The target is a DUF3024 domain-containing protein from Geoalkalibacter.

Target sequence: MQDTQLDIVRQKIAEHSRLAGCRATRQDAEVHLARGDDLFARLIPTPSAGRWRMEYFHNQERWEIIEFQGTLDACLDYLGEHPHYLFFE

Starting binder sequence: MPHARIRELVRTQKRPEMARYRERARILLEAWDKSGGKGEHARVARHRLRRLERKMIRKARRLAQ

Predicted complex (target, then binder):
Amino acid sequence: MQDTQLDIVRQKIAEHSRLAGCRATRQDAEVHLARGDDLFARLIPTPSAGRWRMEYFHNQERWEIIEFQGTLDACLDYLGEHPHYLFFE
Amino acid sequence: MPHARIRELVRTQKRPEMARYRERARILLEAWDKSGGKGEHARVARHRLRRLERKMIRKARRLAQ
Repeated sequence: MQDTQLDIVRQKIAEHSRLAGCRATRQDAEVHLARGDDLFARLIPTPSAGRWRMEYFHNQERWEIIEFQGTLDACLDYLGEHPHYLFFE
Repeated sequence: MPHARIRELVRTQKRPEMARYRERARILLEAWDKSGGKGEHARVARHRLRRLERKMIRKARRLAQ
């Protein structure tokens, strides 16, 4: 079973200094991001090809909108530039 | 100074058990400061700072026992 998008996300995470230590898992059409077992963000495809939206996991209770959309690469760069989304607190 | 209590906790709570809390607080305070206290990033940072501050106070009390 091959998941090229998930592989790309995992490689980008491993290469990015601010995302190192995070892990990515596939959940249906979404890619979920965690530090250890704590989910903190998810990447969600939009109807526009190649364009993704994001949500962060607030208080371990609910997903909230991150006001940014773009390619997977741009979304991961955005998360690296805004590390307040990378931790659950 | 906004968020004065958690800034003080970051300066004073030096135990290794507090290190993750200190690092997360620094990240959130930076997001608050860079936003000028307004907008989406400030709102996210404020909510998370308030929760983290309570966690830090509780943890510090437990470590002092």

Every structure and every effect on binding described here came from computation, not experiment.

## Variant 1: A31S and E40D

With A31S and E40D in the binder, predicted binding was far worse than for the parent, here the starting design. A31, in helix 2, had rested against target H84. E40, in helix 3, had hydrogen-bonded to target Y85 and the backbone of target E67. The variant could not be placed confidently on the target, so its contacts were unknown, and both mutations were dropped.

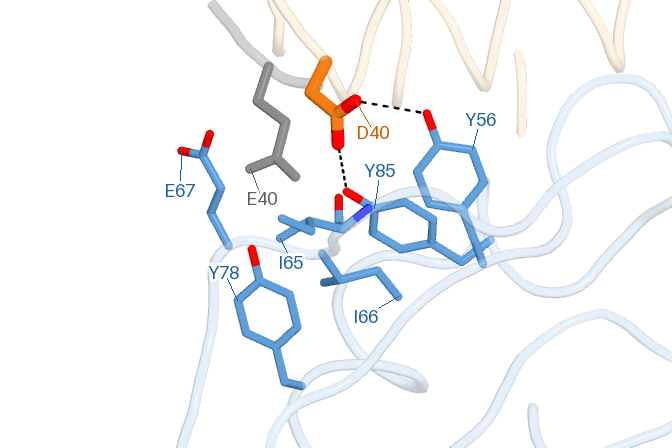
E40D near target I65, E67 and Y85, with the old side chain gray, the new one orange and target residues blue. Dashes in these pictures mark polar contacts in a single prediction; the text counts only contacts that most of the models share.

## Variant 2: E40D

E40D alone was predicted to be detrimental. Aspartate, one carbon shorter, kept the hydrogen bond to target Y85 but lost the one to the E67 backbone, while its negative charge remained near that of E67. It apparently gave up reach without relieving repulsion. Binder R48 also lost its bond to the target F57 backbone.

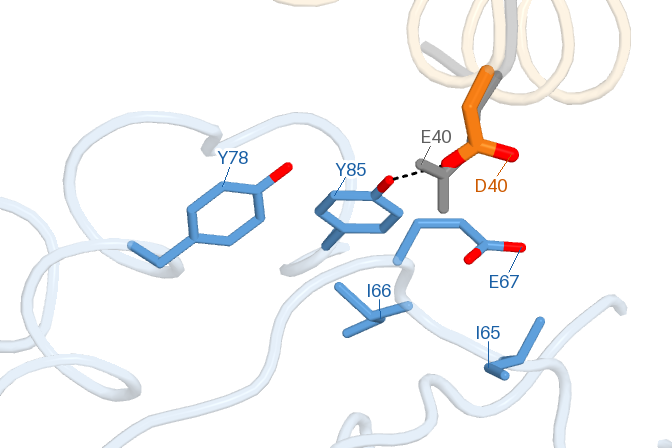
E40D beside target I65, I66, E67 and Y85.

## Variant 3: I27V and R48L

Modelled binding with I27V and R48L fell far behind the parent's. Binder I27, in helix 2, had lain against target P83, H84 and F87. R48, in helix 3, had hydrogen-bonded to the backbone of target F57, H84 and F87, which a leucine side chain cannot do. With two changes and no reliable model of the complex, the blame could not be divided.

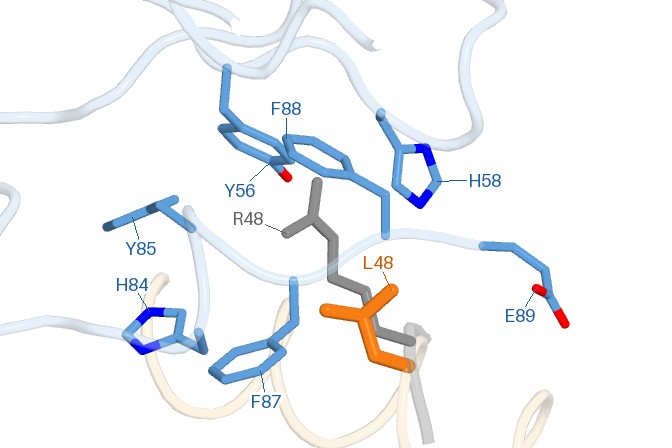
R48L among target H84, F87, F88 and E89.

## Variant 4: A31N

A31N was computed to be strongly unfavorable, and left the binder's placement uncertain. Alanine offers only a methyl group to target H84. The likely explanation was that this close approach had little tolerance for a larger, polar side chain.

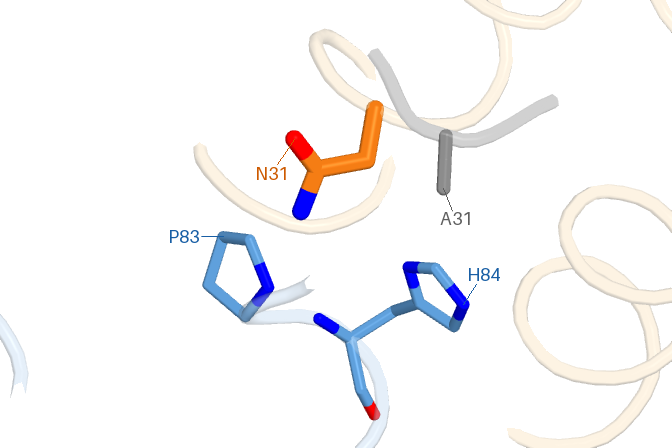
A31N next to target P83 and H84.

## Variant 5: V44I and L52W

Under V44I and L52W, both in helix 3, expected binding dropped sharply. Binder V44 had nestled among target Y56, H84 and Y85, whereas L52 only grazed target E89. Both mutations added bulk, so crowding was plausible, but no trustworthy complex emerged to show it.

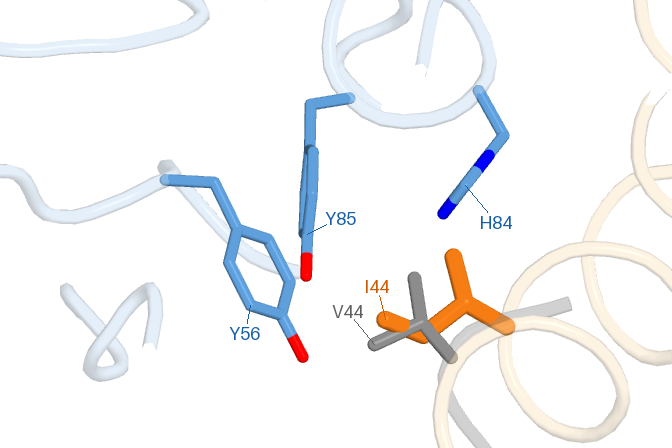
V44I with target Y56, H84 and Y85.

## Variant 6: Y21F and H41S

The computed verdict on Y21F with H41S was detrimental. Binder position 21, in helix 2, made no consistent target contact either way. H41, in helix 3, had hydrogen-bonded to target Y78 and pressed against H82, H84 and Y85, while serine offered only a hydrogen bond to H84. Losing the ring's broad contact was the likelier cause, although H41S was not tested alone.

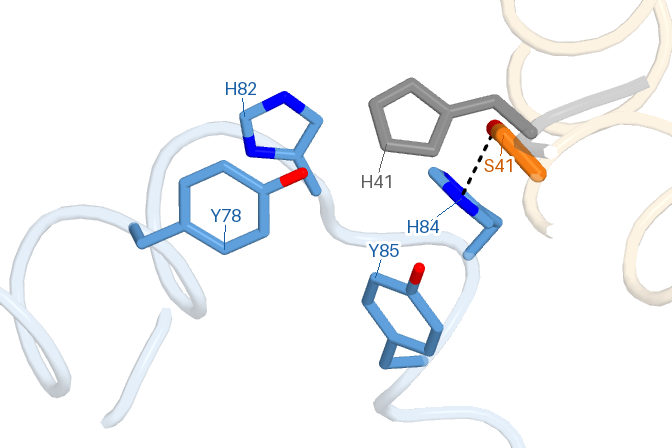
H41S near target Y78, H82, H84 and Y85.

## Variant 7: L28W and E40K

Predicted binding with L28W and E40K trailed the parent's badly. Binder L28, in helix 2, had touched target H84, and tryptophan needs much more room. Lysine at binder position 40 might have been expected to complement target E67, but no dependable binding arrangement was found, and the pair left that idea unresolved.

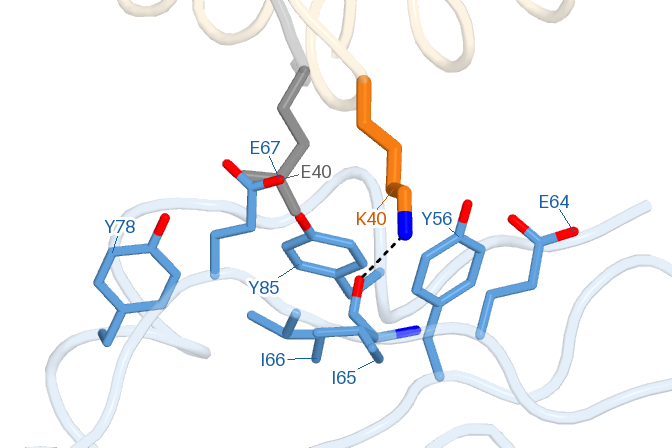
E40K near target E64, I65, E67 and Y85.

## Variant 8: E40L and R51H

E40L with R51H was modelled as highly unfavorable. Leucine removed the negative charge beside target E67, but also the side chain's ability to hydrogen-bond. Binder R51, in helix 3, had bonded to target N59 and lain against E89, and histidine has less reach. The complex was too uncertain to show which change mattered.

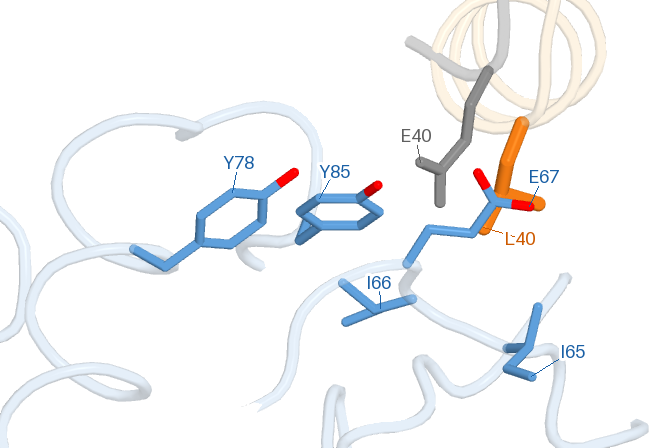
E40L beside target I65, E67 and Y85.

## Variant 9: E40D and L52Q

With E40D and L52Q, predicted binding was far worse, and the binder had no convincing position on the target. E40D alone had cost less, suggesting that L52Q added to the damage. The faint contact of binder L52 with target E89 did not explain why.

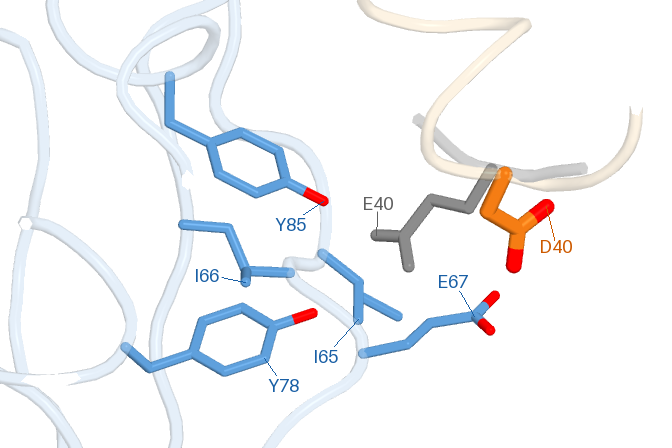
E40D with target I66, E67, Y78 and Y85.

## Variant 10: Y21N and E40Q

Y21N with E40Q was judged beneficial in the prediction. Binder N21, like the tyrosine, had no lasting contact with the target. Q40 kept the hydrogen bonds to target Y85 and the E67 backbone and added one to the I65 backbone. Glutamine has glutamate's length without its charge, and its amide can donate hydrogen bonds. That made E40Q the probable source of the gain, though it was not isolated. Both mutations were carried into the new parent.

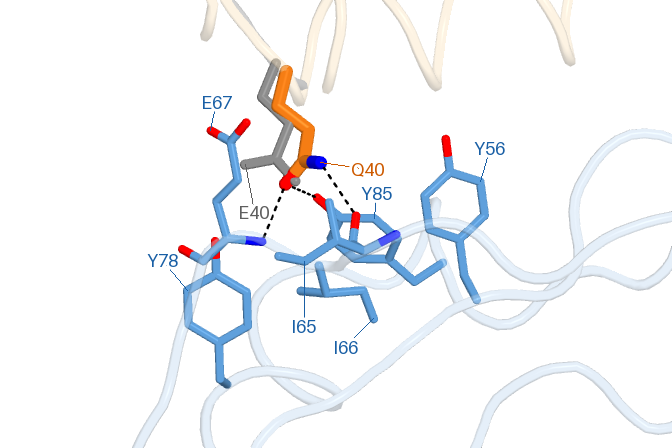
E40Q among target I65, I66, E67 and Y85.

## Variant 11: R51L

Modelled binding with R51L resembled the parent's. Leucine still lay against target E89 but lost the hydrogen bond to N59, while binder Q40 picked up contact with target I66. The N59 bond therefore seemed dispensable or easily offset. The parent kept R51.

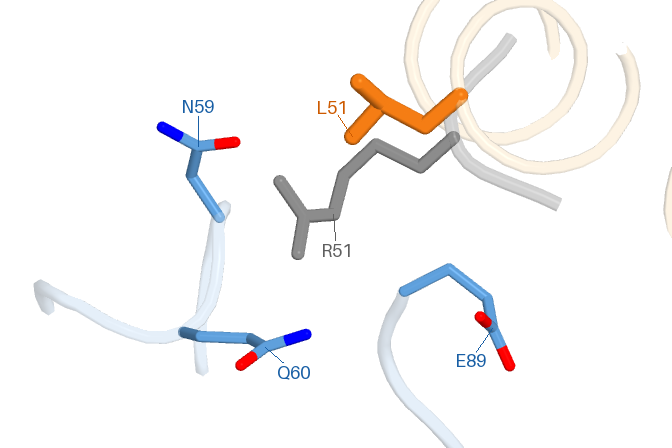
R51L near target N59, Q60 and E89.

## Variant 12: V44F and R48V

V44F with R48V was predicted to be very unfavorable. Binder F44 kept valine's neighbors and also reached target F88. V48 touched target H84 and F88 but made none of arginine's bonds to the backbone of F57, H84, Y85 and F87. The binder shifted, and its Q40 lost both bonds to the target backbone. The new nonpolar contacts apparently could not make up for these losses.

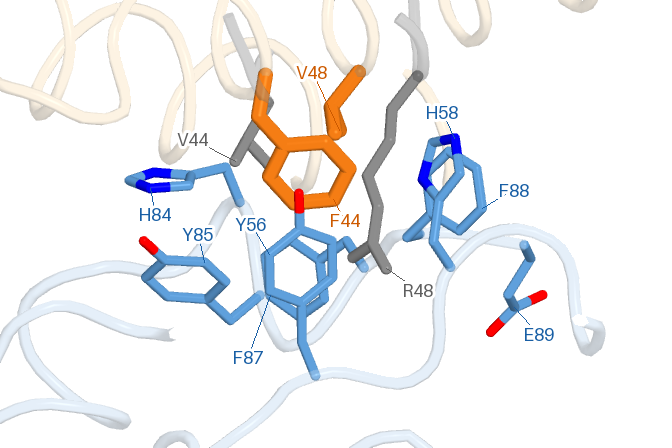
V44F and R48V among target Y56, H84, Y85, F87 and F88.

## Variant 13: R43Y and R48I

Under R43Y and R48I, computed binding was much poorer. In the parent, binder R43 in helix 3 formed a salt bridge with target E67. The pair removed both that positive charge and the backbone-binding group at binder position 48. Either loss could have mattered, and no credible complex was available to inspect.

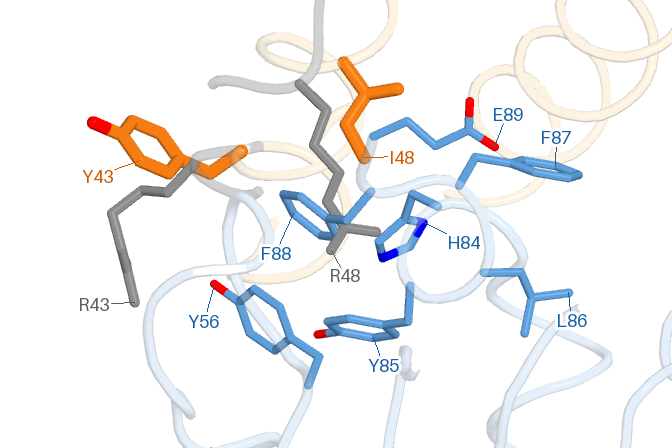
R48I, from the R43Y and R48I variant, near target H84, Y85, F87 and F88.

## Variant 14: H47R and R48Q

The predicted effect of H47R with R48Q was severely detrimental. Binder H47, in helix 3, had contacted target H58 and N59 and hydrogen-bonded to the latter. Glutamine at 48 could still donate hydrogen bonds, but was shorter than arginine and uncharged. Moving the positive charge one position along did not preserve a well-defined complex, though neither mutation could be singled out.

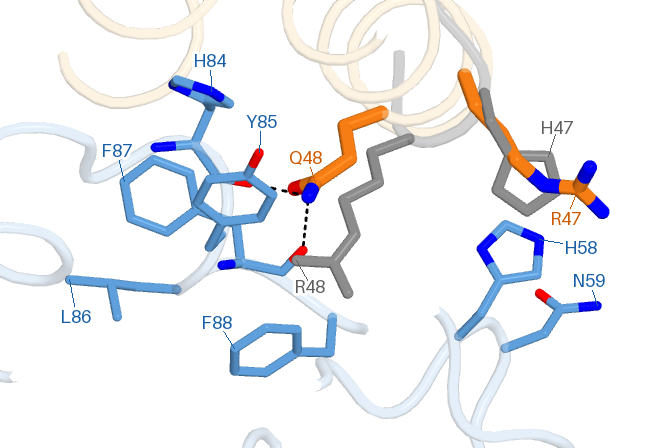
H47R and R48Q near target H58, N59, H84 and F87.

## Variant 15: A31D and H41I

Expected binding with A31D and H41I lagged far behind the parent's, and the binder's placement was unresolved. Aspartate put a charge where alanine had met target H84, and isoleucine could not reproduce histidine's hydrogen bond to target Y78. The result agreed with earlier losses at both binder positions without separating them.

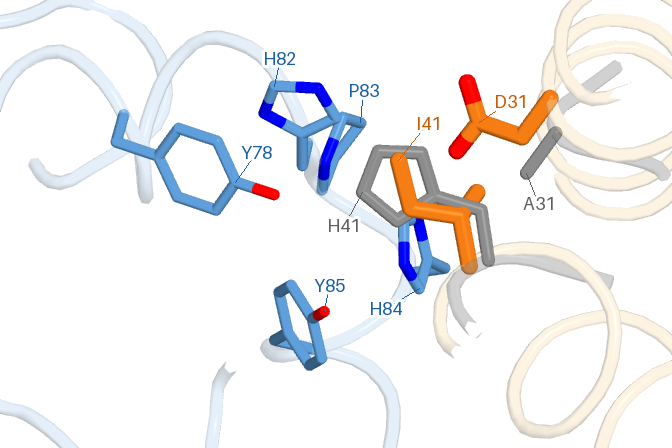
A31D and H41I beside target Y78, H82, H84 and Y85.

## Variant 16: R24K and H47F

R24K with H47F was computed to be favorable. In helix 2, binder K24 kept contact with target F87 and formed a salt bridge with E89, which R24 had made in the starting design but not in the parent. F47 lay against target H58 and N59 without histidine's hydrogen bond. The restored charge pair, the larger nonpolar ring or both could have helped. Both mutations joined the parent.

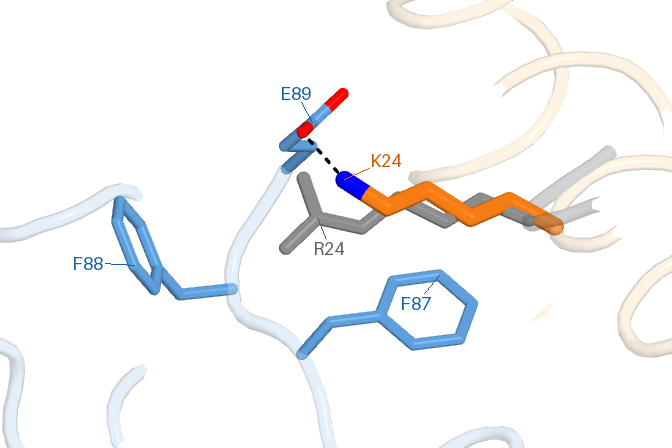
R24K with target F87, F88 and E89.

## Variant 17: R48K

With R48K, predicted binding was far better. In this parent, binder R48 hydrogen-bonded only to the target H84 backbone and leaned on F88. Lysine bonded to the backbone of both H84 and F87 and lay against E89, and binder L52 gained contact with E89 too. Lysine's compact charged tip probably suited these carbonyl oxygens better than arginine's broad, flat one, while retaining the reach and charge missing from the other replacements. R48K was carried forward.

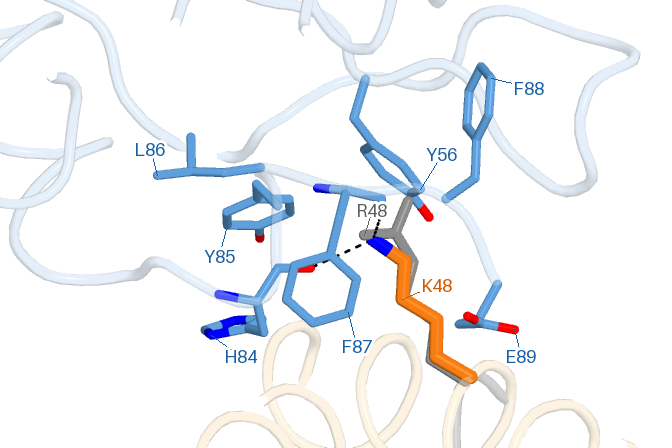
R48K among target H84, Y85, F87, F88 and E89.

## Variant 18: V44L and L52M

The modelled verdict on V44L with L52M was detrimental. Binder L44 touched the same target residues as valine, Y56, H84 and Y85, and M52 still touched E89. These contacts did not explain the decline, although a poorer fit of the larger residue at 44 was possible. Neither mutation was kept.

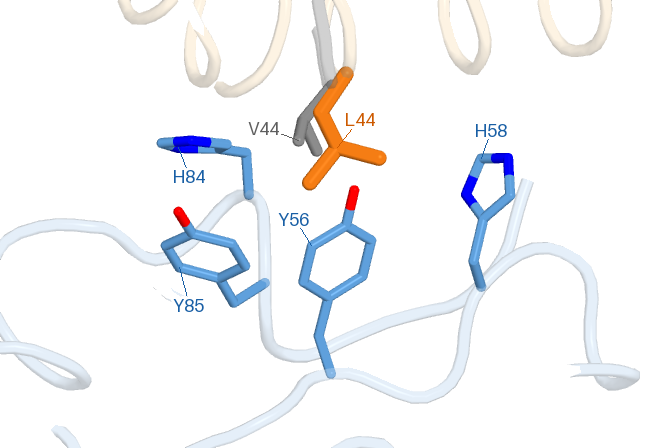
V44L among target Y56, H58, H84 and Y85.

## Variant 19: Q40H

Predicted binding with Q40H fell well short of the parent's, a large loss. Histidine kept the hydrogen bonds to target Y85 and the I65 backbone but lost the one to the E67 backbone, as aspartate had. Binder K24, R51 and L52 also stopped packing against target E89. The rigid ring may have been unable to match glutamine's bonds without disturbing the wider interface.

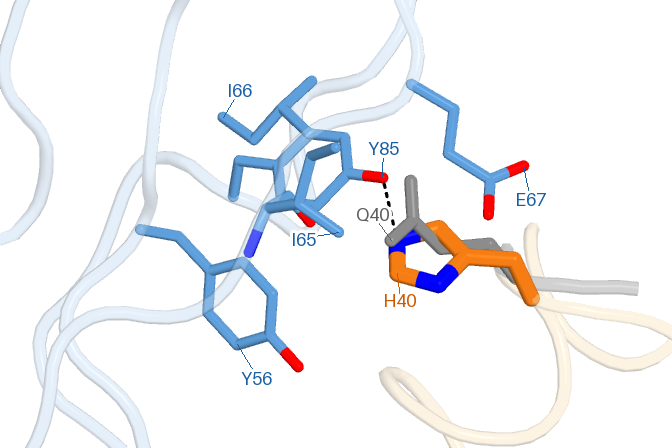
Q40H near target I65, E67 and Y85.

## What the predictions favor

The best design was variant 17, carrying Y21N, R24K, E40Q, H47F and R48K. Its complex was modelled with confidence, and its predicted binding far exceeded that of the starting design.

Final binder sequence: MPHARIRELVRTQKRPEMARNREKARILLEAWDKSGGKGQHARVARFKLRRLERKMIRKARRLAQ

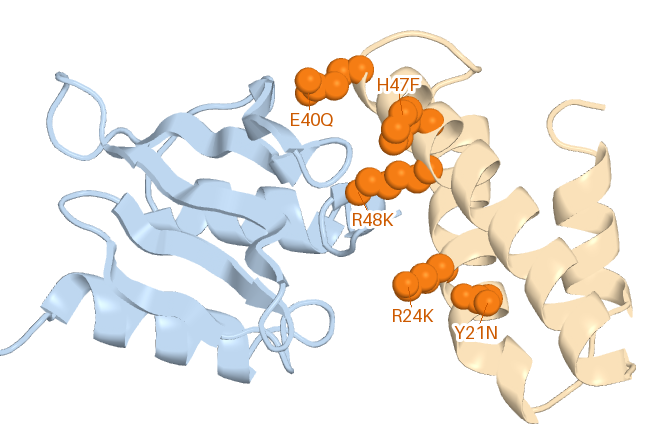
The final complex, with the target pale blue, the binder pale orange and side chains that differ from the start as orange spheres.

The predictions favored a close fit around target H84 and Y85, supplied by binder I27, L28, A31, H41 and V44. The preferred residues were a tiny side chain at 31, a hydrogen-bonding ring at 41 and a compact hydrophobe at 44. Every variant enlarging 44 lost ground, though each carried a second mutation.

Two binder positions engaged the target's backbone. Position 40 did best with a neutral, flexible amide reaching I65 and E67, and position 48 with lysine reaching H84 and F87, the clearest single gain. Around them, binder K24 and K55 paired with target E89, and F47 covered target H58 and N59. Binder position 51 tolerated leucine.

The predictions argued against larger polar residues at binder position 31, aspartate or histidine at 40, and extra bulk at 44. They also disfavored uncharged residues at 48, although that evidence came only from paired mutations.